# Design review: a minibinder for bacterial pyridoxine/pyridoxamine 5'-phosphate oxidase

The binder covers a patch of bacterial pyridoxine/pyridoxamine 5'-phosphate oxidase made of an alanine-rich helix, an acidic stretch of loops and helical turns, and the neighboring strands. All structures and outcomes described here come from computation, and none has been measured.

Target sequence: MVELGNTLTEDARWLVDFVRGTGGAVVASNSGTGAPESAYVLVAATDAGKIVFGTNAQSRKFTNITSDPRVSMVLVQDGAHEVQLEGEARVLEGSDAAPATEALAAQHPGSTDTHDPENLRVVEVTVRWASRTDTTQQPPLAAELDLR

Starting binder, 75 residues: SNSNLNLAPAYFYIFAKRAPKAAARLLKRLGATSFKGNLPKGRELTIEVKGKILTIRVKDLKSKKKKEKVYKFKV

The two are predicted to dock like this:
């Protein structure tokens, strides 16, 4: 068993809380032809600071991520708070998927009425870079997050 | 037992099949011994921990025979 520590920076903890308060993101991935492709996904976060989402194994985003794990995401809360991030996606399997699958199960109780579990895959994003903006402040906040 | 858990059934089903000991710990942490939910294609999911056994039942409500898949794991 590989254990990820629960030692997160203050900003990484903030990001986990933000993801949990938002619940959705646009994820961008790279097609085999180099074209960027975007999709809306329902997200959760693990206590290890990972952003996780479920996707259909037949989706374009799943194919893209399997071929090229680099992704970016945008999360927007209440039209005033935005996070932009870059990271690497990994398809989780077996018991390695347990924390992510638990997080998704708890975060989105209504969404799985339409998900066929046979085709459902769980993707974990390790965040490498993130920035936030907040237009409710004066002056507006813009800052990169200290993730380590 | 508390059967009013607010968990996404499709995710909990694949979680329990892949990591049944972890799924049993989640139920215990939530103060429950069982979970019931709906799956697509007219199926009903039940996950129950009794003693040291986690049982997953997937009942096909649309089939005339009321087919059921059952998985049991020692936890």
């Amino acid at each position: 068993m590989v254990e990820l520590g629960n030692t997160l920076t203050e900003d990484a903890r903030w990001l986990v809380d933000f993801v949990r308060g938002t619940g959705g993101a646009v994820v961008a991935s790279n097609s085999g032809t180099g074209a960027p492709e975007s999709a809306y996904v329902l997200v959760a976060a693990t206590d290890a600071g990972k952003i996780v989402f479920g996707t259909n194994a037949q989706s374009r985003k799943f194919t893209n991520i399997t071929s090229d794990p680099r992704v970016s995401m945008v999360l927007v809360q209440d039209g005033a708070h935005e996070v932009q991030l870059e990271g690497e996606a990994r398809v989780l399997e077996g018991s390695d998927a347990a924390p992510a699958t638990e997080a998704l199960a708890a975060q989105h109780p209504g969404s799985t009425d339409t998900h066929d579990p046979e085709n459902l895959r769980v993707v974990e994003v390790t965040v490498r870079w993130a920035s936030r903006t907040d237009t409710t402040q004066q002056p507006p906040l813009a800052a990169e997050l200290d993730l380590r | 037992s508390n059967s009013n858990l607010n968990l996404a059934p499709a995710y909990f089903y694949i979680f329990a099949k892949r990591a049944p000991k972890a799924a049993a710990r989640l139920l215990k942490r939530l103060g429950a011994t069982s979970f019931k939910g709906n799956l697509p294609k007219g199926r009903e999911l039940t996950i129950e921990v009794k003693g040291k056994i986690l049982t997953i039942r997937v009942k096909d409500l649309k089939s005339k025979k009321k087919k059921e898949k059952v998985y049991k794991f020692k936890v």

Each step alters the template, meaning the best design so far, initially the starting binder. Substituted positions belong to the binder, and the partners they touch belong to the target.

## Step 1

The substitutions are I to L at position 14 and P to A at position 40. In the first helix, I14 rests against T101, P117 and L120, while P40, on the first strand, meets T114, H115 and D116. The pair is predicted to be harmless but no improvement, so the template stays. L14 only grazes the target and A40 keeps just D116, suggesting some tolerance at both sites.

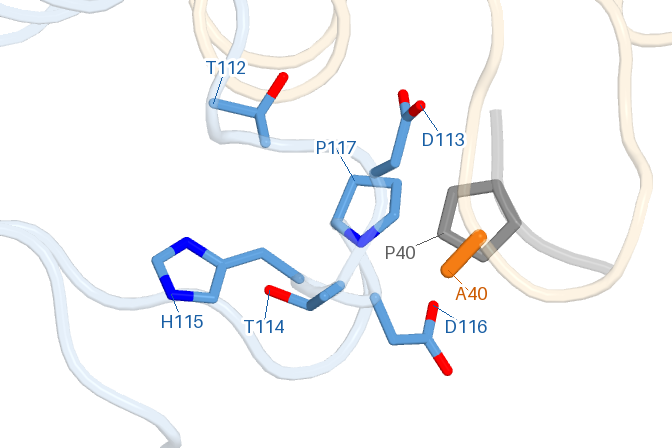
P to A at position 40 near target T114, H115 and D116, with the old side chain gray, the new one orange and target residues blue. Dashes in these pictures mark polar contacts in a single prediction; some don't hold up in repeat predictions, and the text doesn't count them.

## Step 2

The first helix takes F to W at position 12 and R to K at position 18. F12 brushes A105, and R18 lies against G94. The variant is expected to be a much weaker binder. It has no reliable placement, so contacts cannot explain the loss.

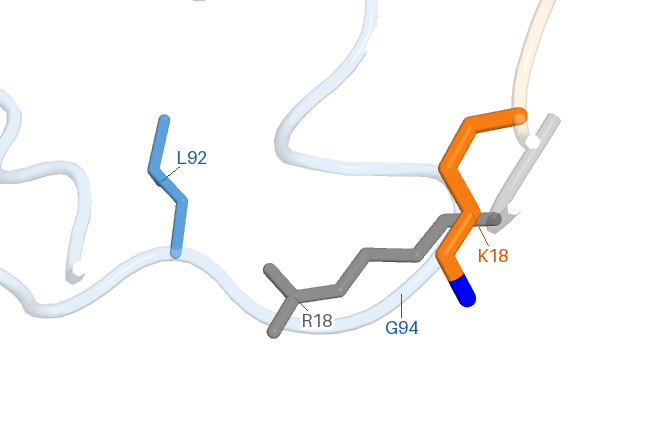
R to K at position 18, beside target L92 and G94.

## Step 3

P to K at position 9 accompanies L to Y at position 26. P9 has no lasting partner, while L26, in the second helix, touches E102. Together they are predicted to weaken binding greatly. The docking becomes uncertain, and either substitution could be responsible.

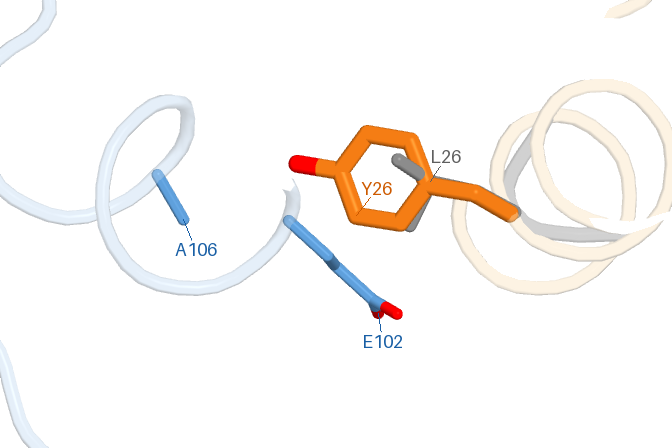
L to Y at position 26, overlaid on the template's pose near target E102 and A106.

## Step 4

This step makes A to Y at position 10 and R to H at position 43. A10 sits against H115 and P117, and R43, on the second strand, forms salt bridges with D116 and E118. The variant underperforms badly in silico. No dependable complex emerges, perhaps because tyrosine crowds the site or mostly neutral histidine gives up the charge pairing.

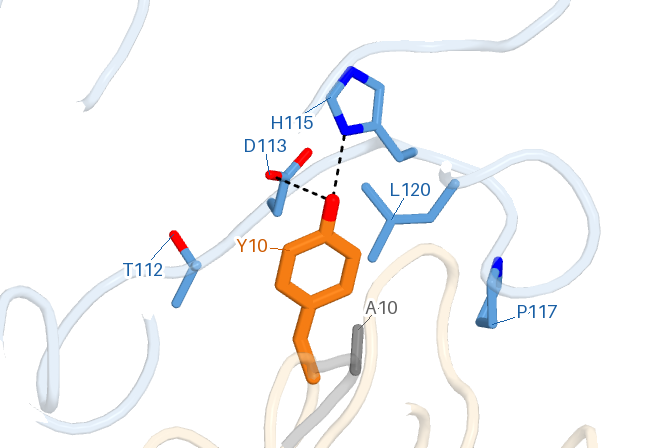
A to Y at position 10, near target H115 and P117.

## Step 5

Two helix neighbors change: Y to W at position 13 and I to M at position 14. Both original residues touch P117, and I14 also reaches T101 and L120. The pair is predicted to be very harmful. The binder's position is unresolved, possibly because the larger ring or longer chain fits poorly.

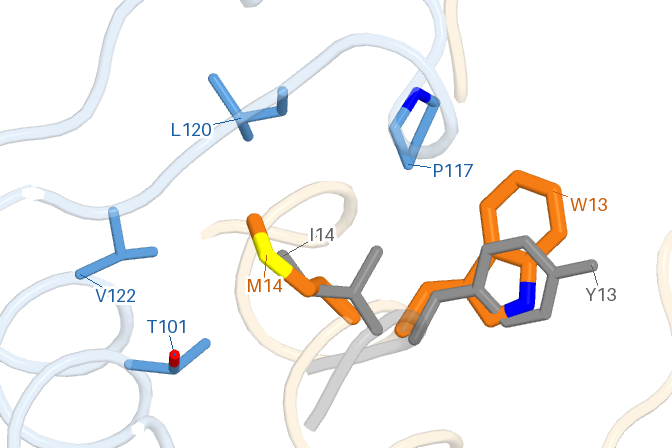
Y to W at position 13 and I to M at position 14, near target T101, P117 and L120.

## Step 6

P to L at position 9 joins Y to V at position 13. P9 lacks a steady partner, and Y13 leans on P117. A far weaker binder is expected. No clear arrangement is found, which may reflect losing either the aromatic ring or a proline suited to starting the helix.

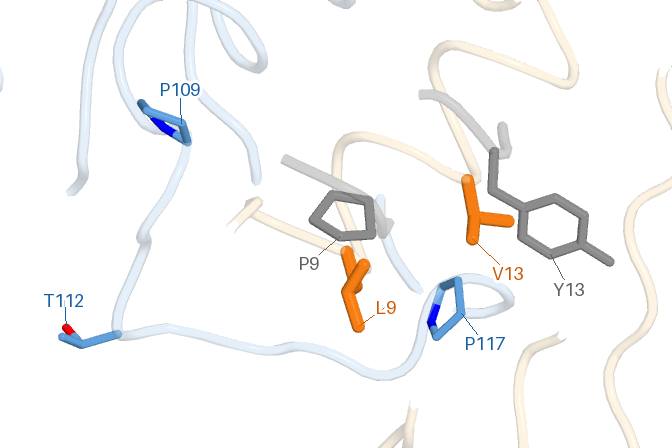
P to L at position 9 and Y to V at position 13, near target P109, T112 and P117.

## Step 7

The substitutions are Y to R at position 11 and L to F at position 39. Y11 lies among T101, L104, A105 and L120 and hydrogen-bonds to the backbone of target G54, while L39 skims P117. The change is predicted to weaken binding sharply. The modelled placement is unreliable, and a charge plausibly suits Y11's largely nonpolar pocket poorly.

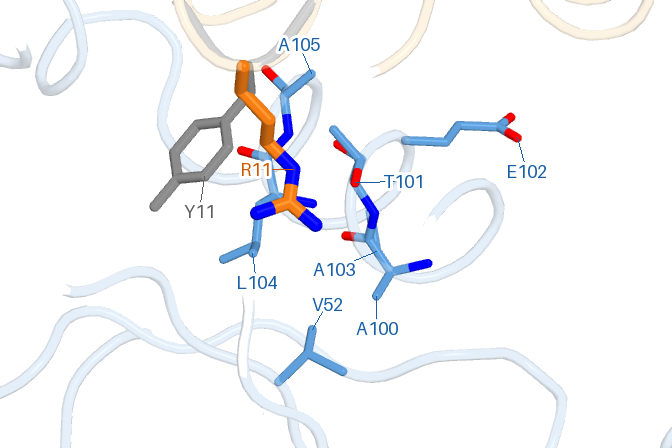
Y to R at position 11, overlaid on the template's pose near target T101, L104 and A105.

## Step 8

N to M at position 6 comes with F to S at position 15. N6, in the opening loop, touches P109, and F15 covers A98, T101 and E102 on the target helix. The variant underperforms in silico. M6 still meets P109, but S15 retains only T101, so lost nonpolar coverage is a likely cause.

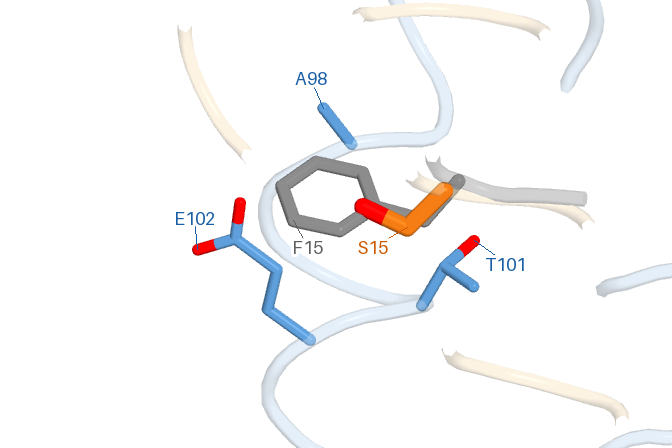
F to S at position 15, facing target A98, T101 and E102.

## Step 9

This step pairs A to Y at position 8 with Y to N at position 11. A8 touches A105, their backbones sharing a hydrogen bond, and Y11 fills its pocket. The combination is predicted to be highly harmful. The complex is poorly defined; asparagine may be too short for the pocket, or tyrosine too bulky for the loop.

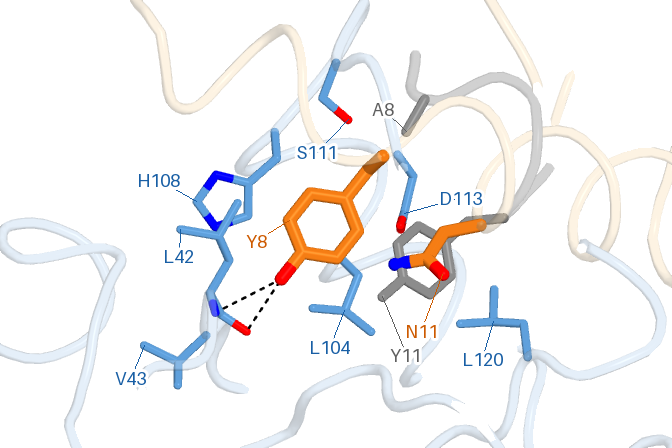
A to Y at position 8 and Y to N at position 11, with target L104, H108 and L120.

## Step 10

L to K at position 26 is combined with K to H at position 41. L26 contacts E102, and the loop residue K41 forms a salt bridge with D116. The result is expected to be a much weaker binder. It finds no convincing fit, conceivably because the charge facing D116 is lost.

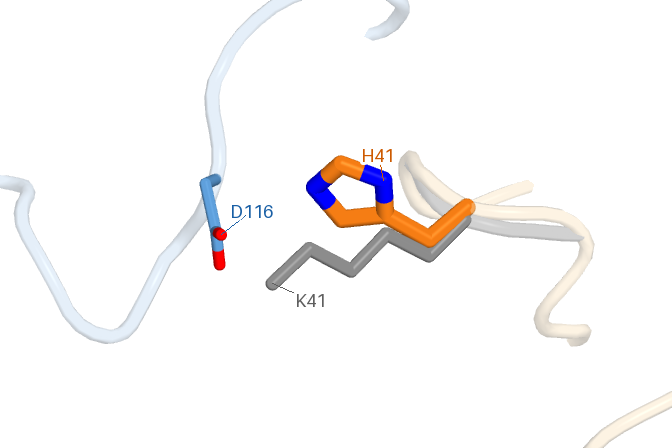
K to H at position 41, overlaid on the template's pose beside target D116.

## Step 11

The first helix takes I to L at position 14 and F to L at position 15. I14 touches T101, P117 and L120, while F15 covers A98, T101 and E102. The pair is predicted to strengthen binding greatly, and this variant becomes the template. L14 rests on T101 and L120, and L15 keeps the ring's partners. Leucine may fit the target helix more comfortably than phenylalanine. The neutral result with L14 in step 1 points toward position 15, although neither substitution is tested alone.

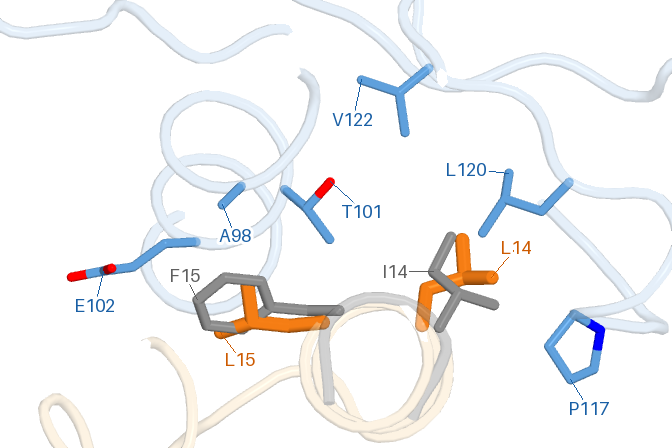
I to L at position 14 and F to L at position 15, near target A98, T101, E102 and L120.

## Step 12

N to H at position 6 accompanies Y to G at position 11. N6 meets P109, and Y11 reaches through its pocket to target G54. The variant heavily underperforms the new template in silico. Its docking is uncertain, plausibly because glycine leaves the pocket empty and destabilizes the helix.

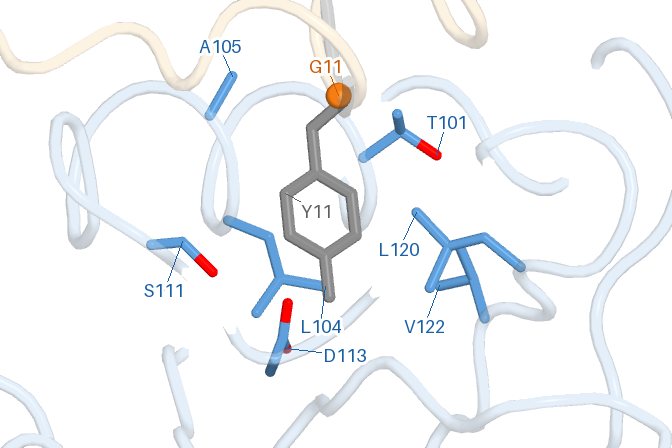
Y to G at position 11, overlaid on the template's pose near target T101, L104 and L120.

## Step 13

The substitutions are F to D at position 12 and R to K at position 18. F12 grazes A105, while R18 touches G94 near the like-charged target R121. They are predicted to be very harmful, and no trustworthy complex results. As in step 2, losing phenylalanine cannot be separated from introducing lysine.

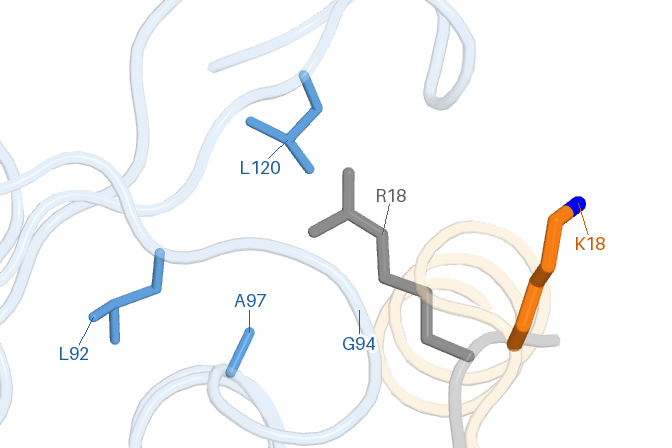
R to K at position 18, overlaid on the template's pose near target L92, G94 and A97.

## Step 14

Y to K at position 11 joins L to A at position 15. Y11 occupies the pocket, and L15 spans A98, T101 and E102. A far weaker binder is expected. The model settles on no firm placement, perhaps because both substitutions remove nonpolar surface from the same helix face.

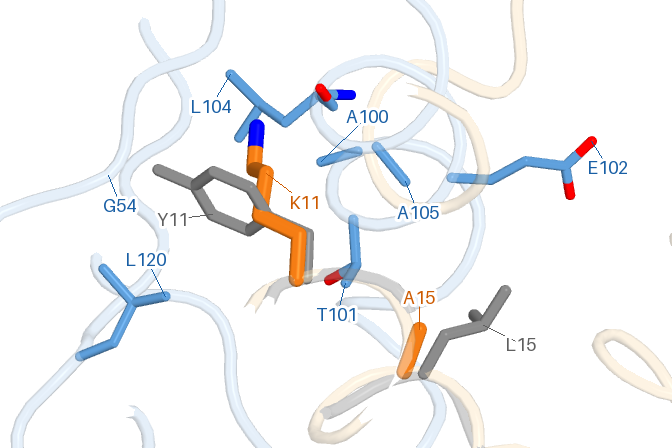
Y to K at position 11 and L to A at position 15, overlaid on the template's pose near target G54, T101 and E102.

## Step 15

This step makes R to N at position 18 and L to H at position 26. R18 touches G94 close to target R121, and L26 lies against E102. The variant outperforms the template in silico and replaces it. N18 keeps the G94 contact, and H26 adds a hydrogen bond to E102. Elsewhere, binder A10 and F12 settle against H115 and A105, respectively. Relief of charge repulsion, a polar partner for the glutamate, or both may account for the gain.

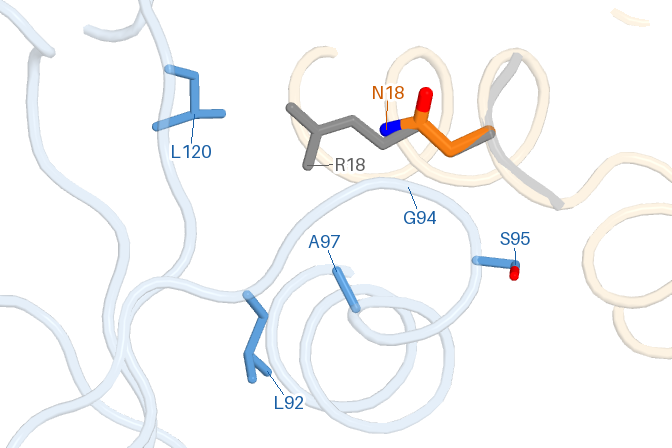
R to N at position 18, near target G94, S95 and A97.

## Step 16

L to V at position 7 comes with Y to S at position 11. L7 lightly touches A105, A106 and P109, while Y11 bonds to target G54. The pair is predicted to weaken binding severely. The bound arrangement is unclear; serine has a hydroxyl but probably lacks the reach and bulk to replace tyrosine.

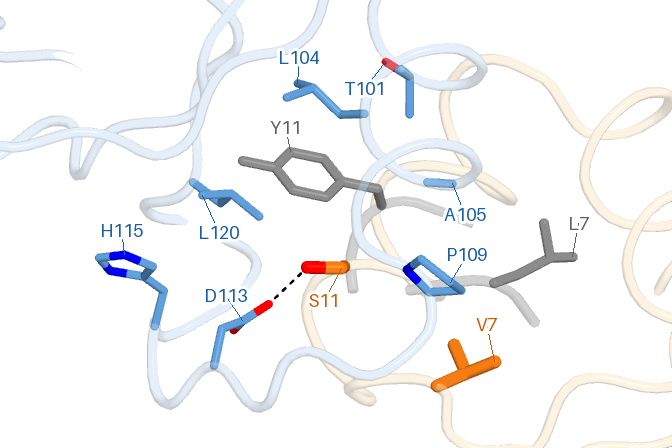
L to V at position 7 and Y to S at position 11, near target L104, A105 and P109.

## Step 17

The substitutions are A to G at position 8 and H to N at position 26. A8 touches and hydrogen-bonds to A105, as H26 does to E102. The variant is expected to be a weaker binder. The hydrogen bonds survive, but neither G8 nor binder F12 packs against A105. Losing alanine's methyl group may loosen this region, though N26 could also contribute.

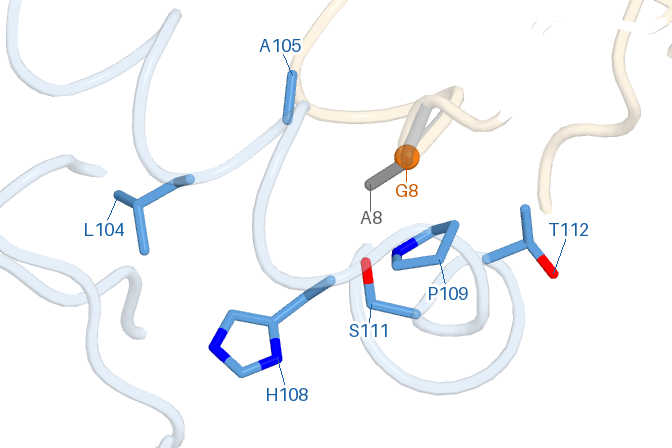
A to G at position 8, near target A105, H108 and P109.

## Step 18

Y to F at position 11 is paired with N to R at position 18. Y11 bonds to the backbone of target G54, and N18 touches G94. The combination is predicted to be very harmful. F11 fills the same pocket without the hydrogen bond, and R18 still meets G94. Binder A10 loses H115 and P117, and binder P40 loses D116. The hydroxyl may help position the helix, but restoring arginine could explain some of the loss.

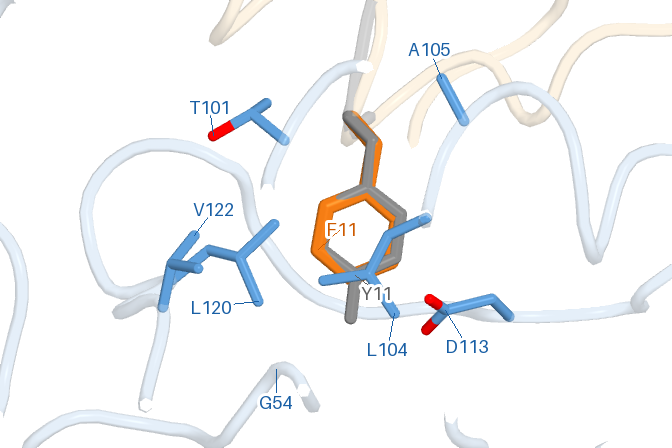
Y to F at position 11, among target G54, T101, L104 and L120.

## Step 19

R to T at position 29 accompanies P to S at position 40. R29, in the second helix, forms a salt bridge with E102, and P40 rests on H115 and D116. The variant performs about equally in silico, and the template is kept. T29 has no stable partner and S40 only skims the acidic stretch, suggesting that the original contacts are dispensable here.

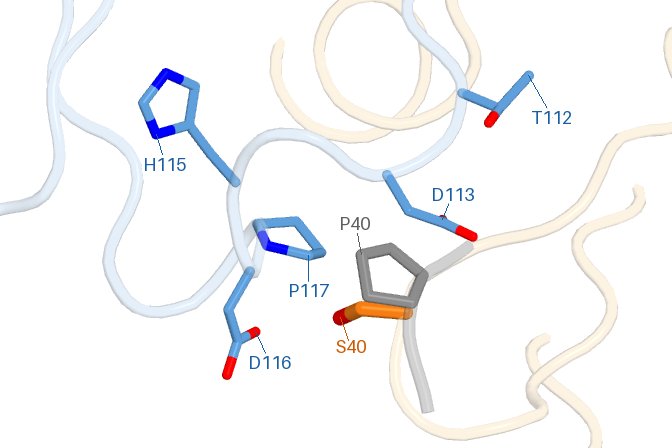
P to S at position 40, near target D113, H115, D116 and P117.

## The best design and what the target favors

The best design comes from step 15 and is expected to be a much stronger binder than the start, with a confidently modelled interface. It carries I to L at position 14, F to L at position 15, R to N at position 18 and L to H at position 26.

Final sequence: SNSNLNLAPAYFYLLAKNAPKAAARHLKRLGATSFKGNLPKGRELTIEVKGKILTIRVKDLKSKKKKEKVYKFKV

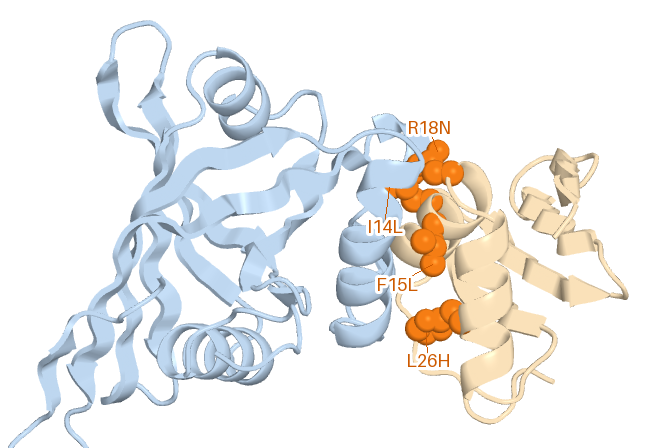
The final complex, with the target pale blue, the binder pale orange and side chains that differ from the start as orange spheres.

Because substitutions come in pairs, preferences at single positions are inferences. The predictions most consistently favor tyrosine at binder position 11, with its ring in the nonpolar pocket and its hydroxyl at the backbone of target G54. Around it, they favor small alanines at 8 and 10, leucines at 14 and 15, and retaining the aromatic rings at 12 and 13.

Toward the edges, they favor neutral asparagine at 18, histidine at 26 to hydrogen-bond with target E102, and positive side chains at 41 and 43 facing the acidic patch of target D116 and E118. Positions 29 and 40 appear tolerant. The predictions argue against replacing Y11, shrinking position 15 to serine or alanine, putting large rings at 8 or 10, and removing the positive charges that face target D116.